# Tuning a nanobody against a bacterial MaoC-like protein

The target was a bacterial MaoC-like domain-containing protein: MKIPMAFEVGKTASITKKITLEDIESFAKISGDDQPVHLSADYASNTRFGGQIAHGTILVGLISAILGNVMAGDDYTVIFLGQSCKWISPVKLNDSVTAECLVTKVRNDKPIVSLSCICTNQDQVKVMEGTATVYIDAYPYKS

The starting binder was a nanobody: QVQLQESGGGLVQPGGSLRLSCAASGTIFKLNASGWYRQAPGKERELVASILSNGGTAYAESVEGRFTISRDNVKNTLYLQMNSLKPEDTAMYYCRDKGTKSWGQGTQVTVSS

Predicted starting complex, target first:
Amino acid sequence: MKIPMAFEVGKTASITKKITLEDIESFAKISGDDQPVHLSADYASNTRFGGQIAHGTILVGLISAILGNVMAGDDYTVIFLGQSCKWISPVKLNDSVTAECLVTKVRNDKPIVSLSCICTNQDQVKVMEGTATVYIDAYPYKS
Amino acid sequence: QVQLQESGGGLVQPGGSLRLSCAASGTIFKLNASGWYRQAPGKERELVASILSNGGTAYAESVEGRFTISRDNVKNTLYLQMNSLKPEDTAMYYCRDKGTKSWGQGTQVTVSS
């Protein structure tokens, strides 16, 4: 069984992304989640948030990007098996979010990896925490 | 049929700055995750910085805060701004497009007093 060194226990990886209005509009279009707290500055200013917020589920996409684009090498495909998330603080329009994954376990019998995940904003405030479980599949596939 | 060409390397003193460029044919940097790698003599090639199709960035811990990756989608060019350079940054630097798995020929960065 062979996995990339990036998925050894104790390894970390992160990405940082500014969450723009274009990102929020695109996510609303693909998900159908067009609630006005995300899309209308006027509406959002009259909520407890005082302004537009990102969809929390955008952060799951950042975790997926770390695993597939940052940690996987050219010789592997990462297949999401499971994810848990607890959203702790809102992500405001134009916040920069750093998503970080830490490898916590690699199974002995299959290329299945467990990771802990944390997202923080530019002020070091935690916005999400959770876990991921992935299957590391060799590329090209050999049956 | 993708060609990648790195430029901007050179000799610089510790604490100096360099800006590397990587030009690509087509629009590959717009659609794919891309990055900079480096290889010092006798060492394996290591990831330095990545930029994703959505603009998200990742850095090796050894360069974070000093290096900035960016992309110009109009020019189809990937950049690496390197500040506060250290002798341990001395290496051949390569750009990489993950989608096509293409490498350039590299550009040498040498940091010495």

The site on the target combined a strand (A13 to K17), helical residues (L62, A65, G68, N69 and V70) and loop residues (A72, D74 and Y139). All structures and changes in binding described here were predicted by computation, not measured.

Each variant was built on the reference, the best design up to that point. Numbering runs sequentially along each chain rather than following an antibody scheme. From here on, residues belong to the nanobody unless labelled as the target's.

## 1. L52I + T57P

In CDR2, L52 rested against target I15 and N69, while T57 made a backbone-to-backbone hydrogen bond with target T16. The variant was predicted to bind much more weakly and could not be placed reliably. Proline lacks a backbone NH and may have disrupted the pairing with the strand, though L52I could also have contributed.

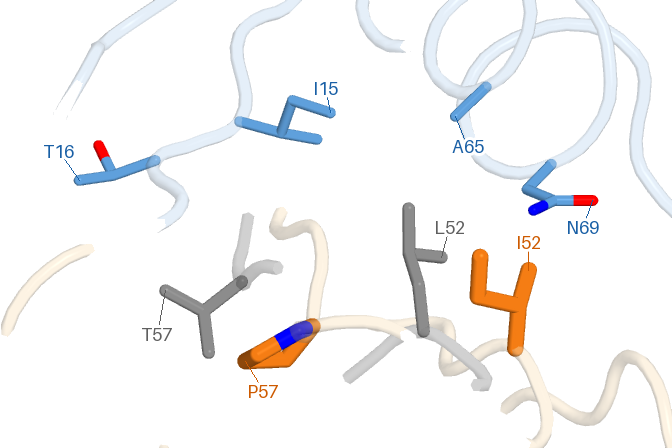
L52I + T57P near target I15, T16 and N69, with old side chains in gray, new ones in orange and target residues in blue. Each close-up shows one of several predicted models, with close polar atoms joined by dashes; the discussion ignores those that don't recur across predictions.

## 2. R96F + K98T + K101D

In CDR3, R96 formed a salt bridge with target D74, K98 hydrogen-bonded to the backbone of target G68, N69 and A72, and K101 to that of target D74. Predicted binding was far weaker, with no dependable model of the complex. Removing three positive charges and adding a negative one probably suited this acidic spot poorly.

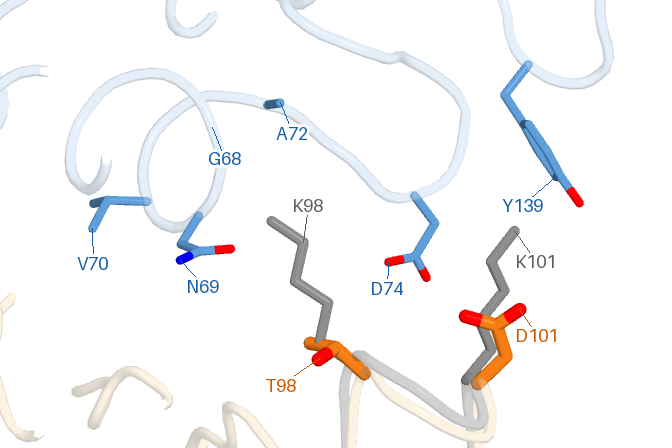
K98T + K101D overlaid on the reference pose, near target G68, N69, A72 and D74.

## 3. T57I + A58H

T57 paired with the backbone of target T16, and A58 lay against target I15 and V70. This variant was predicted to bind more tightly and became the reference.

I57 kept the pairing, while H58 stayed against target V70 and added a hydrogen bond to the backbone of target S14. That bond and isoleucine's preference for extended backbones may both have helped. Meanwhile, K98 lost its bond to target G68, and K101 its bond to target D74.

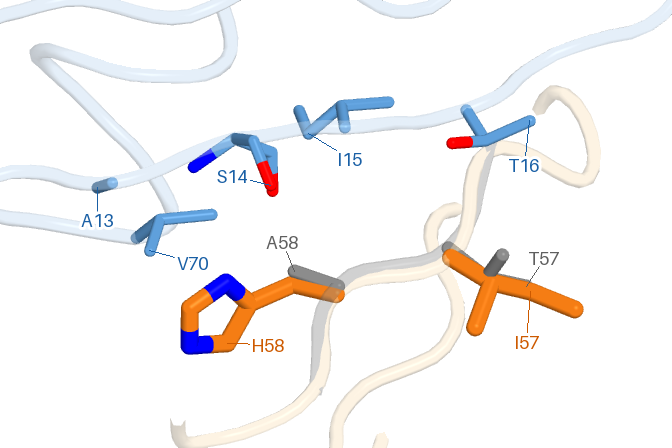
T57I + A58H beside target A13 to T16 and V70.

## 4. N54D + K101R

N54 leaned on target K17 and hydrogen-bonded to it through the backbone, while K101 now only grazed target D74 and Y139. The pair was predicted to weaken binding.

D54 kept the old contacts. R101 bonded to the backbone of target D74, pressed against target D74 and Y139, and formed a salt bridge with target D75. These richer contacts did not explain the loss.

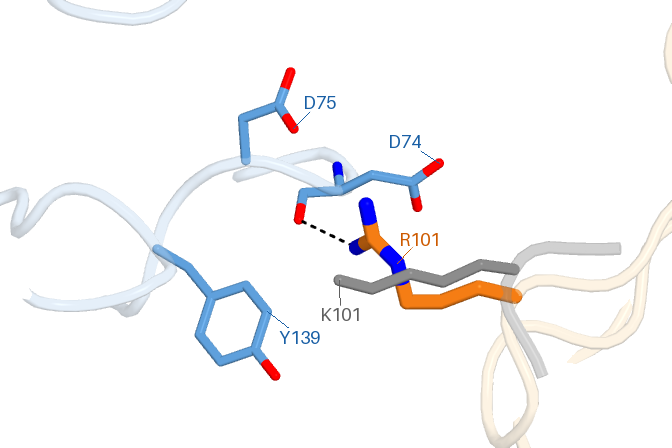
K101R with target D74, D75 and Y139.

## 5. L52D + N54T

L52 sat against target I15 and N69, and N54 against target K17. The variant was predicted to bind more weakly. D52 had no lasting contact and T54 kept only the backbone bond, although K98 regained its bond to target G68. Lost packing, including the nonpolar contact with target I15, was a plausible cause.

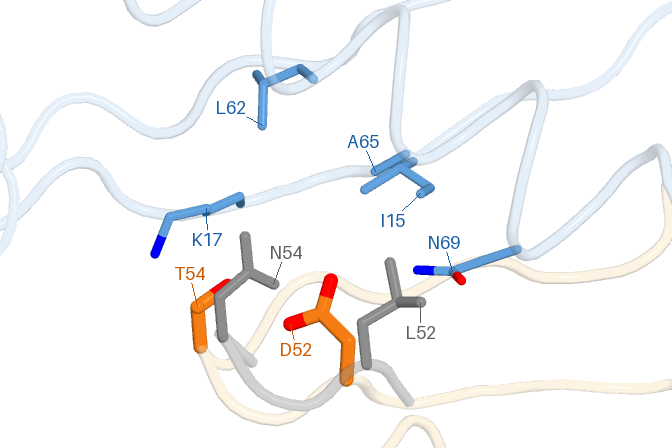
L52D + N54T near target I15, K17 and N69.

## 6. A33T + G55D

In the reference, A33 of CDR1 had no stable contact, and G55 of CDR2 just brushed target T16. Tighter binding was predicted, and both substitutions were carried forward.

T33 lay against target N69 and hydrogen-bonded to it, while L52 lost its contact there. D55 remained peripheral. Threonine's hydroxyl is a natural partner for an asparagine, which could explain the gain, but neither substitution was tested alone.

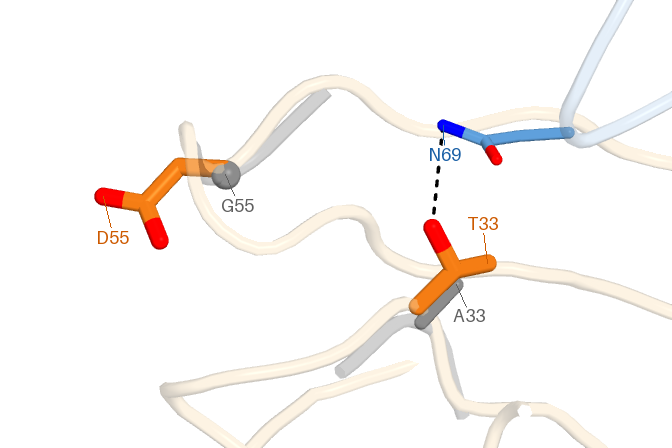
A33T + G55D, shown with target N69.

## 7. F29L + S34V + K101R

Neither F29 nor S34 in CDR1 consistently touched the target, and K101 only skimmed target D74 and Y139. The variant was predicted to bind more tightly and took over as the reference.

R101 hydrogen-bonded to the backbone of target D74, and K98 gained a bond to that of target A72. L29 and V34 made no steady contact, so any effect was probably indirect. K101R had also appeared in the unsuccessful variant 4, suggesting that the accompanying substitutions mattered.

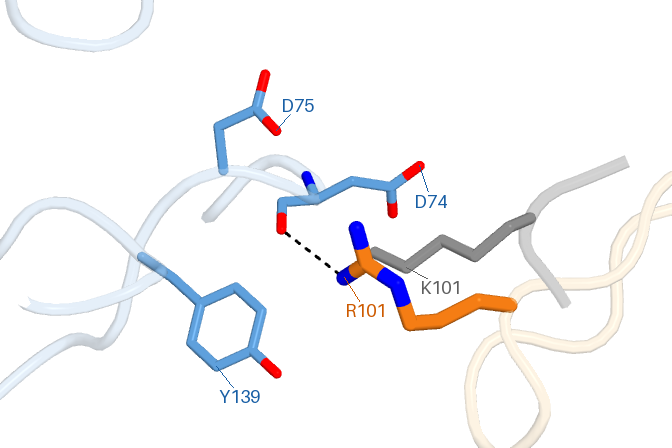
K101R beside target D74, D75 and Y139.

## 8. T33A + V34T + I57T

T33 rested on target N69, V34 had no regular partner on the target, and I57 paired with target T16. Predicted binding was weaker.

A33 scarcely reached target N69, T57 kept the pairing, and K98 lost its bond to target A72. New packing of R96 against target D74 and a salt bridge from R101 to target D75 apparently did not make up for the losses.

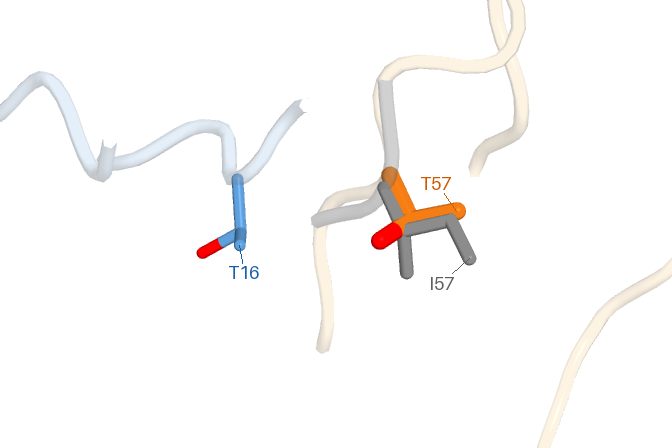
I57T next to target T16.

## 9. G56H + K98D

G56 lay at the fringe of target T16 and K17, while K98 donated hydrogen bonds to the backbone of target N69 and A72. The variant was predicted to bind far more weakly, and its placement was uncertain. Aspartate cannot replace lysine as a donor to carbonyl oxygens, which likely hurt, and histidine may have strained the loop at 56.

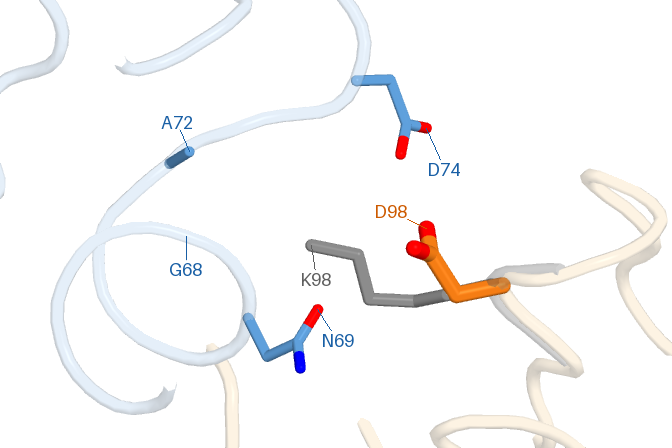
K98D superimposed on the reference pose, with target G68, N69, A72 and D74.

## 10. L52I + N54G + I57W

L52 contacted target I15 and N69, N54 lay against target K17, and I57 paired with target T16. Much weaker binding was predicted.

Both backbone bonds survived, and W57 spread across target T16 and K17. However, I52 touched only target I15, and G54 had no side chain to pack. The tryptophan may have fitted poorly or simply failed to offset those losses.

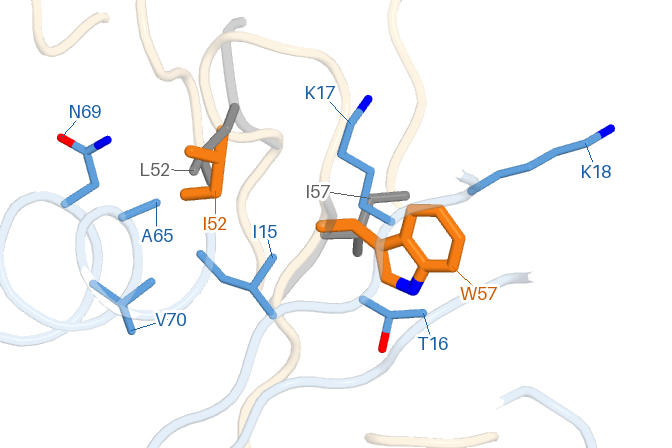
L52I + I57W near target I15, T16, K17 and N69.

## 11. N54D + R101H

N54 engaged target K17, and R101 bonded to the backbone of target D74. This variant was predicted to bind much more weakly.

D54 preserved its contacts and L47 newly met target V70, but H101 had no steady contact and K98 lost its bond to target A72. Histidine, shorter and mostly neutral, probably stood in poorly for arginine. N54D, shared with variant 4, may have carried a cost of its own.

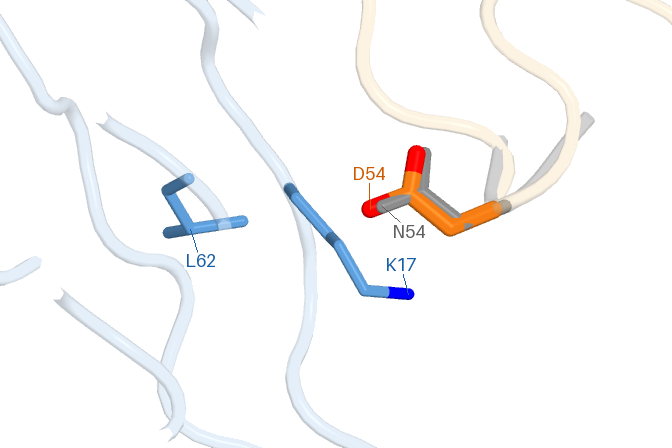
N54D with target K17 and L62.

## 12. N54T + I57A + H58I

N54, I57 and H58 lined the strand, hydrogen-bonding to target K17, T16 and S14 respectively. Binding was predicted to be far weaker, and no convincing arrangement emerged. Isoleucine cannot make histidine's side-chain hydrogen bond, and alanine favors strands less than isoleucine, so CDR2 may have loosened at several points.

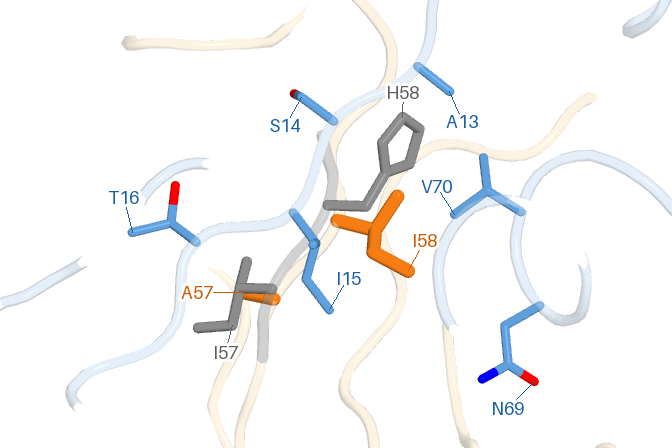
I57A + H58I alongside target A13 to T16 and V70.

## 13. N54F + I57T + H58A

N54 rested on target K17, I57 paired with target T16, and H58 spanned target S14 and V70. The variant was predicted to bind more weakly.

F54 nestled among target I15, K17, L62 and A65, L52 reached target A65, and the backbone bonds at 54 and 57 held. A58 still touched target V70 but lacked the bond to target S14. Undoing variant 3 may have cost more than the added packing returned.

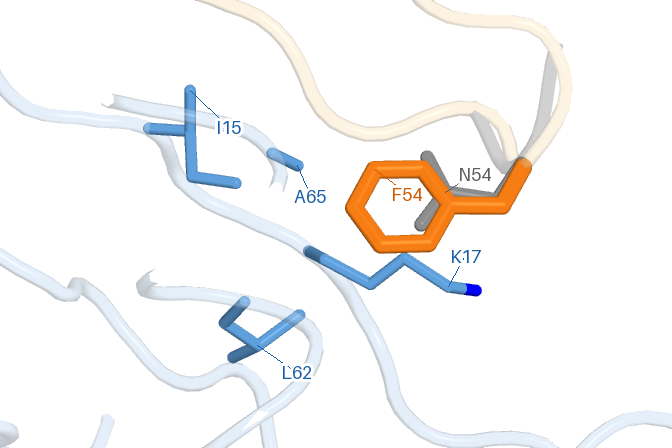
N54F among target I15, K17, L62 and A65.

## 14. T33A + K98N + R101K

T33 touched target N69, K98 bonded to the backbone of target N69 and A72, and R101 to that of target D74. The prediction was for much weaker binding.

Neither A33 nor N98 held a contact, and K101 lay against target D74 without the hydrogen bond. Asparagine can donate hydrogen bonds but probably lacked lysine's reach and charge, although all three positions gave something up.

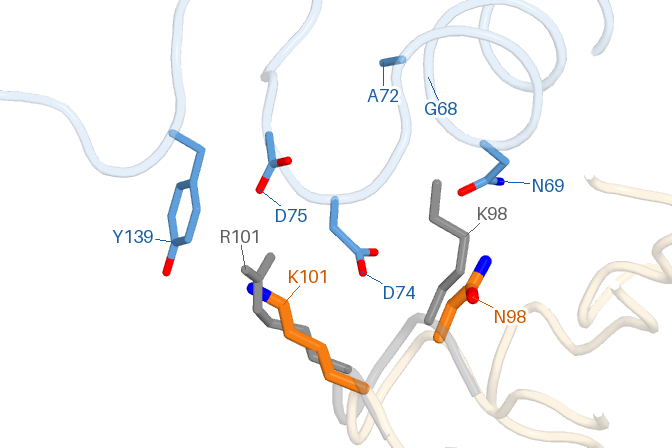
K98N + R101K near target N69, A72 and D74.

## 15. T33K + H58A

T33 sat against target N69, while H58 bonded to target S14 and touched target V70. Together, the substitutions were predicted to weaken binding.

K33 found no stable partner, A58 retained only target V70, and K98 lost its bond to target A72. These losses seemed to outweigh a new hydrogen bond between E61 and target T12.

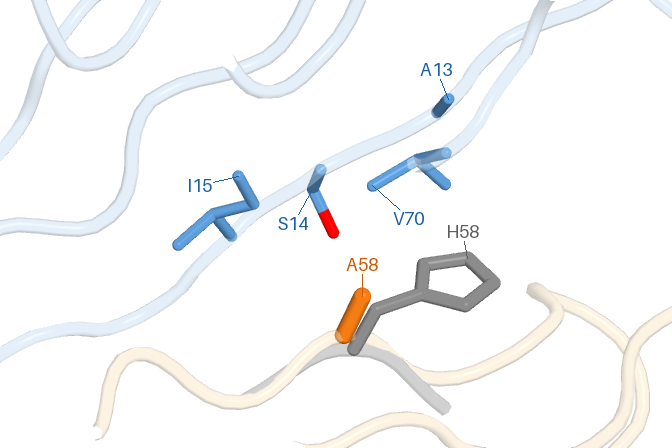
H58A with target A13, S14, I15 and V70.

## 16. L52Y + R96G

L52 lay against target I15 and N69, and R96 supplied the salt bridge to target D74. The variant was predicted to bind far more weakly, without a trustworthy bound structure. Losing the salt bridge was a likely cause, and tyrosine may also have been too bulky at 52.

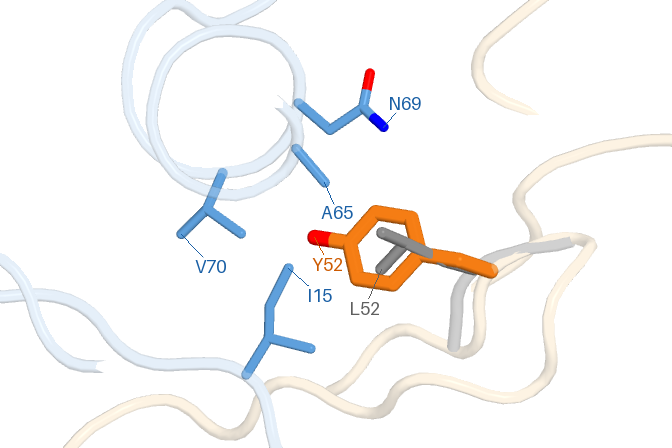
L52Y near target I15, A65, N69 and V70.

## 17. R96Y + K98Q

R96 paired its charge with target D74, and K98 bonded to the backbone of target N69 and A72. Predicted binding weakened sharply, and the complex could not be modelled with confidence. Both replacements were polar but neutral, suggesting that hydrogen-bonding ability could not make up for the missing positive charge.

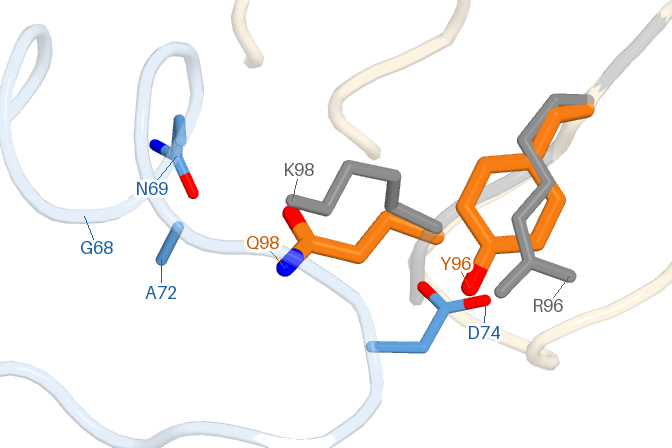
R96Y + K98Q laid over the reference pose, with target G68, N69, A72 and D74.

## 18. D55M + G56K

D55 made only glancing contact with target T16, as did G56 with target T16 and K17. The variant was predicted to bind much more weakly and had no well-defined position on the target.

Such faint contacts did not explain the drop. The loop may have needed glycine's flexibility, consistent with variant 9, or the shift toward positive charge may have been unfavorable near target K17.

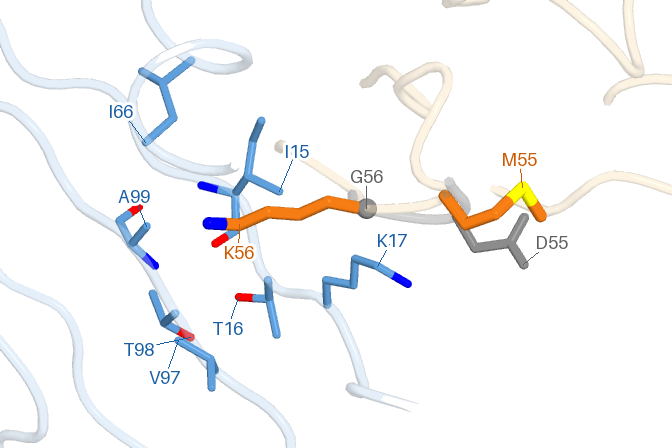
D55M + G56K mapped onto the reference pose, near target I15, T16 and K17.

## The resulting design

The best design overall was variant 7: QVQLQESGGGLVQPGGSLRLSCAASGTILKLNTVGWYRQAPGKERELVASILSNDGIHYAESVEGRFTISRDNVKNTLYLQMNSLKPEDTAMYYCRDKGTRSWGQGTQVTVSS

It carried F29L + A33T + S34V + G55D + T57I + A58H + K101R and was predicted to bind much more tightly than the starting nanobody. Confidence in its modelled interface was moderate.

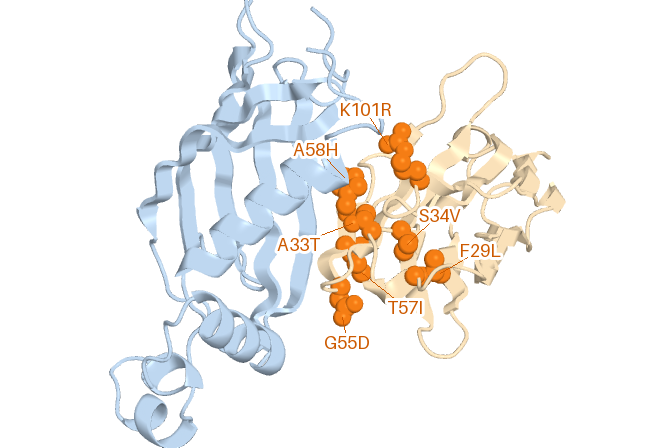
The final complex, with the target in pale blue, the nanobody in pale orange and side chains that differ from the start as orange spheres.

## What this target wants from a binder

Because substitutions always came in groups, the preferences of single positions remain inferences. Along the target strand, the predictions favored a CDR2 held by backbone hydrogen bonds at 54 and 57, with asparagine and isoleucine there. They also favored a medium-sized nonpolar leucine at 52 against target I15, and a histidine at 58 able to bond to target S14 while touching target V70. In CDR1, a small polar threonine at 33 suited target N69.

In CDR3, the predictions favored long, positively charged side chains: R96 for the salt bridge to target D74, K98 for the backbone of target N69 and A72, and R101 for the backbone of target D74.

They argued against neutral or acidic replacements at those CDR3 positions, proline at 57, large residues in place of G56, and the replacements tried for L52 and N54. Extra aromatic packing at 54 or 57 did not improve predicted binding when existing contacts were lost alongside it.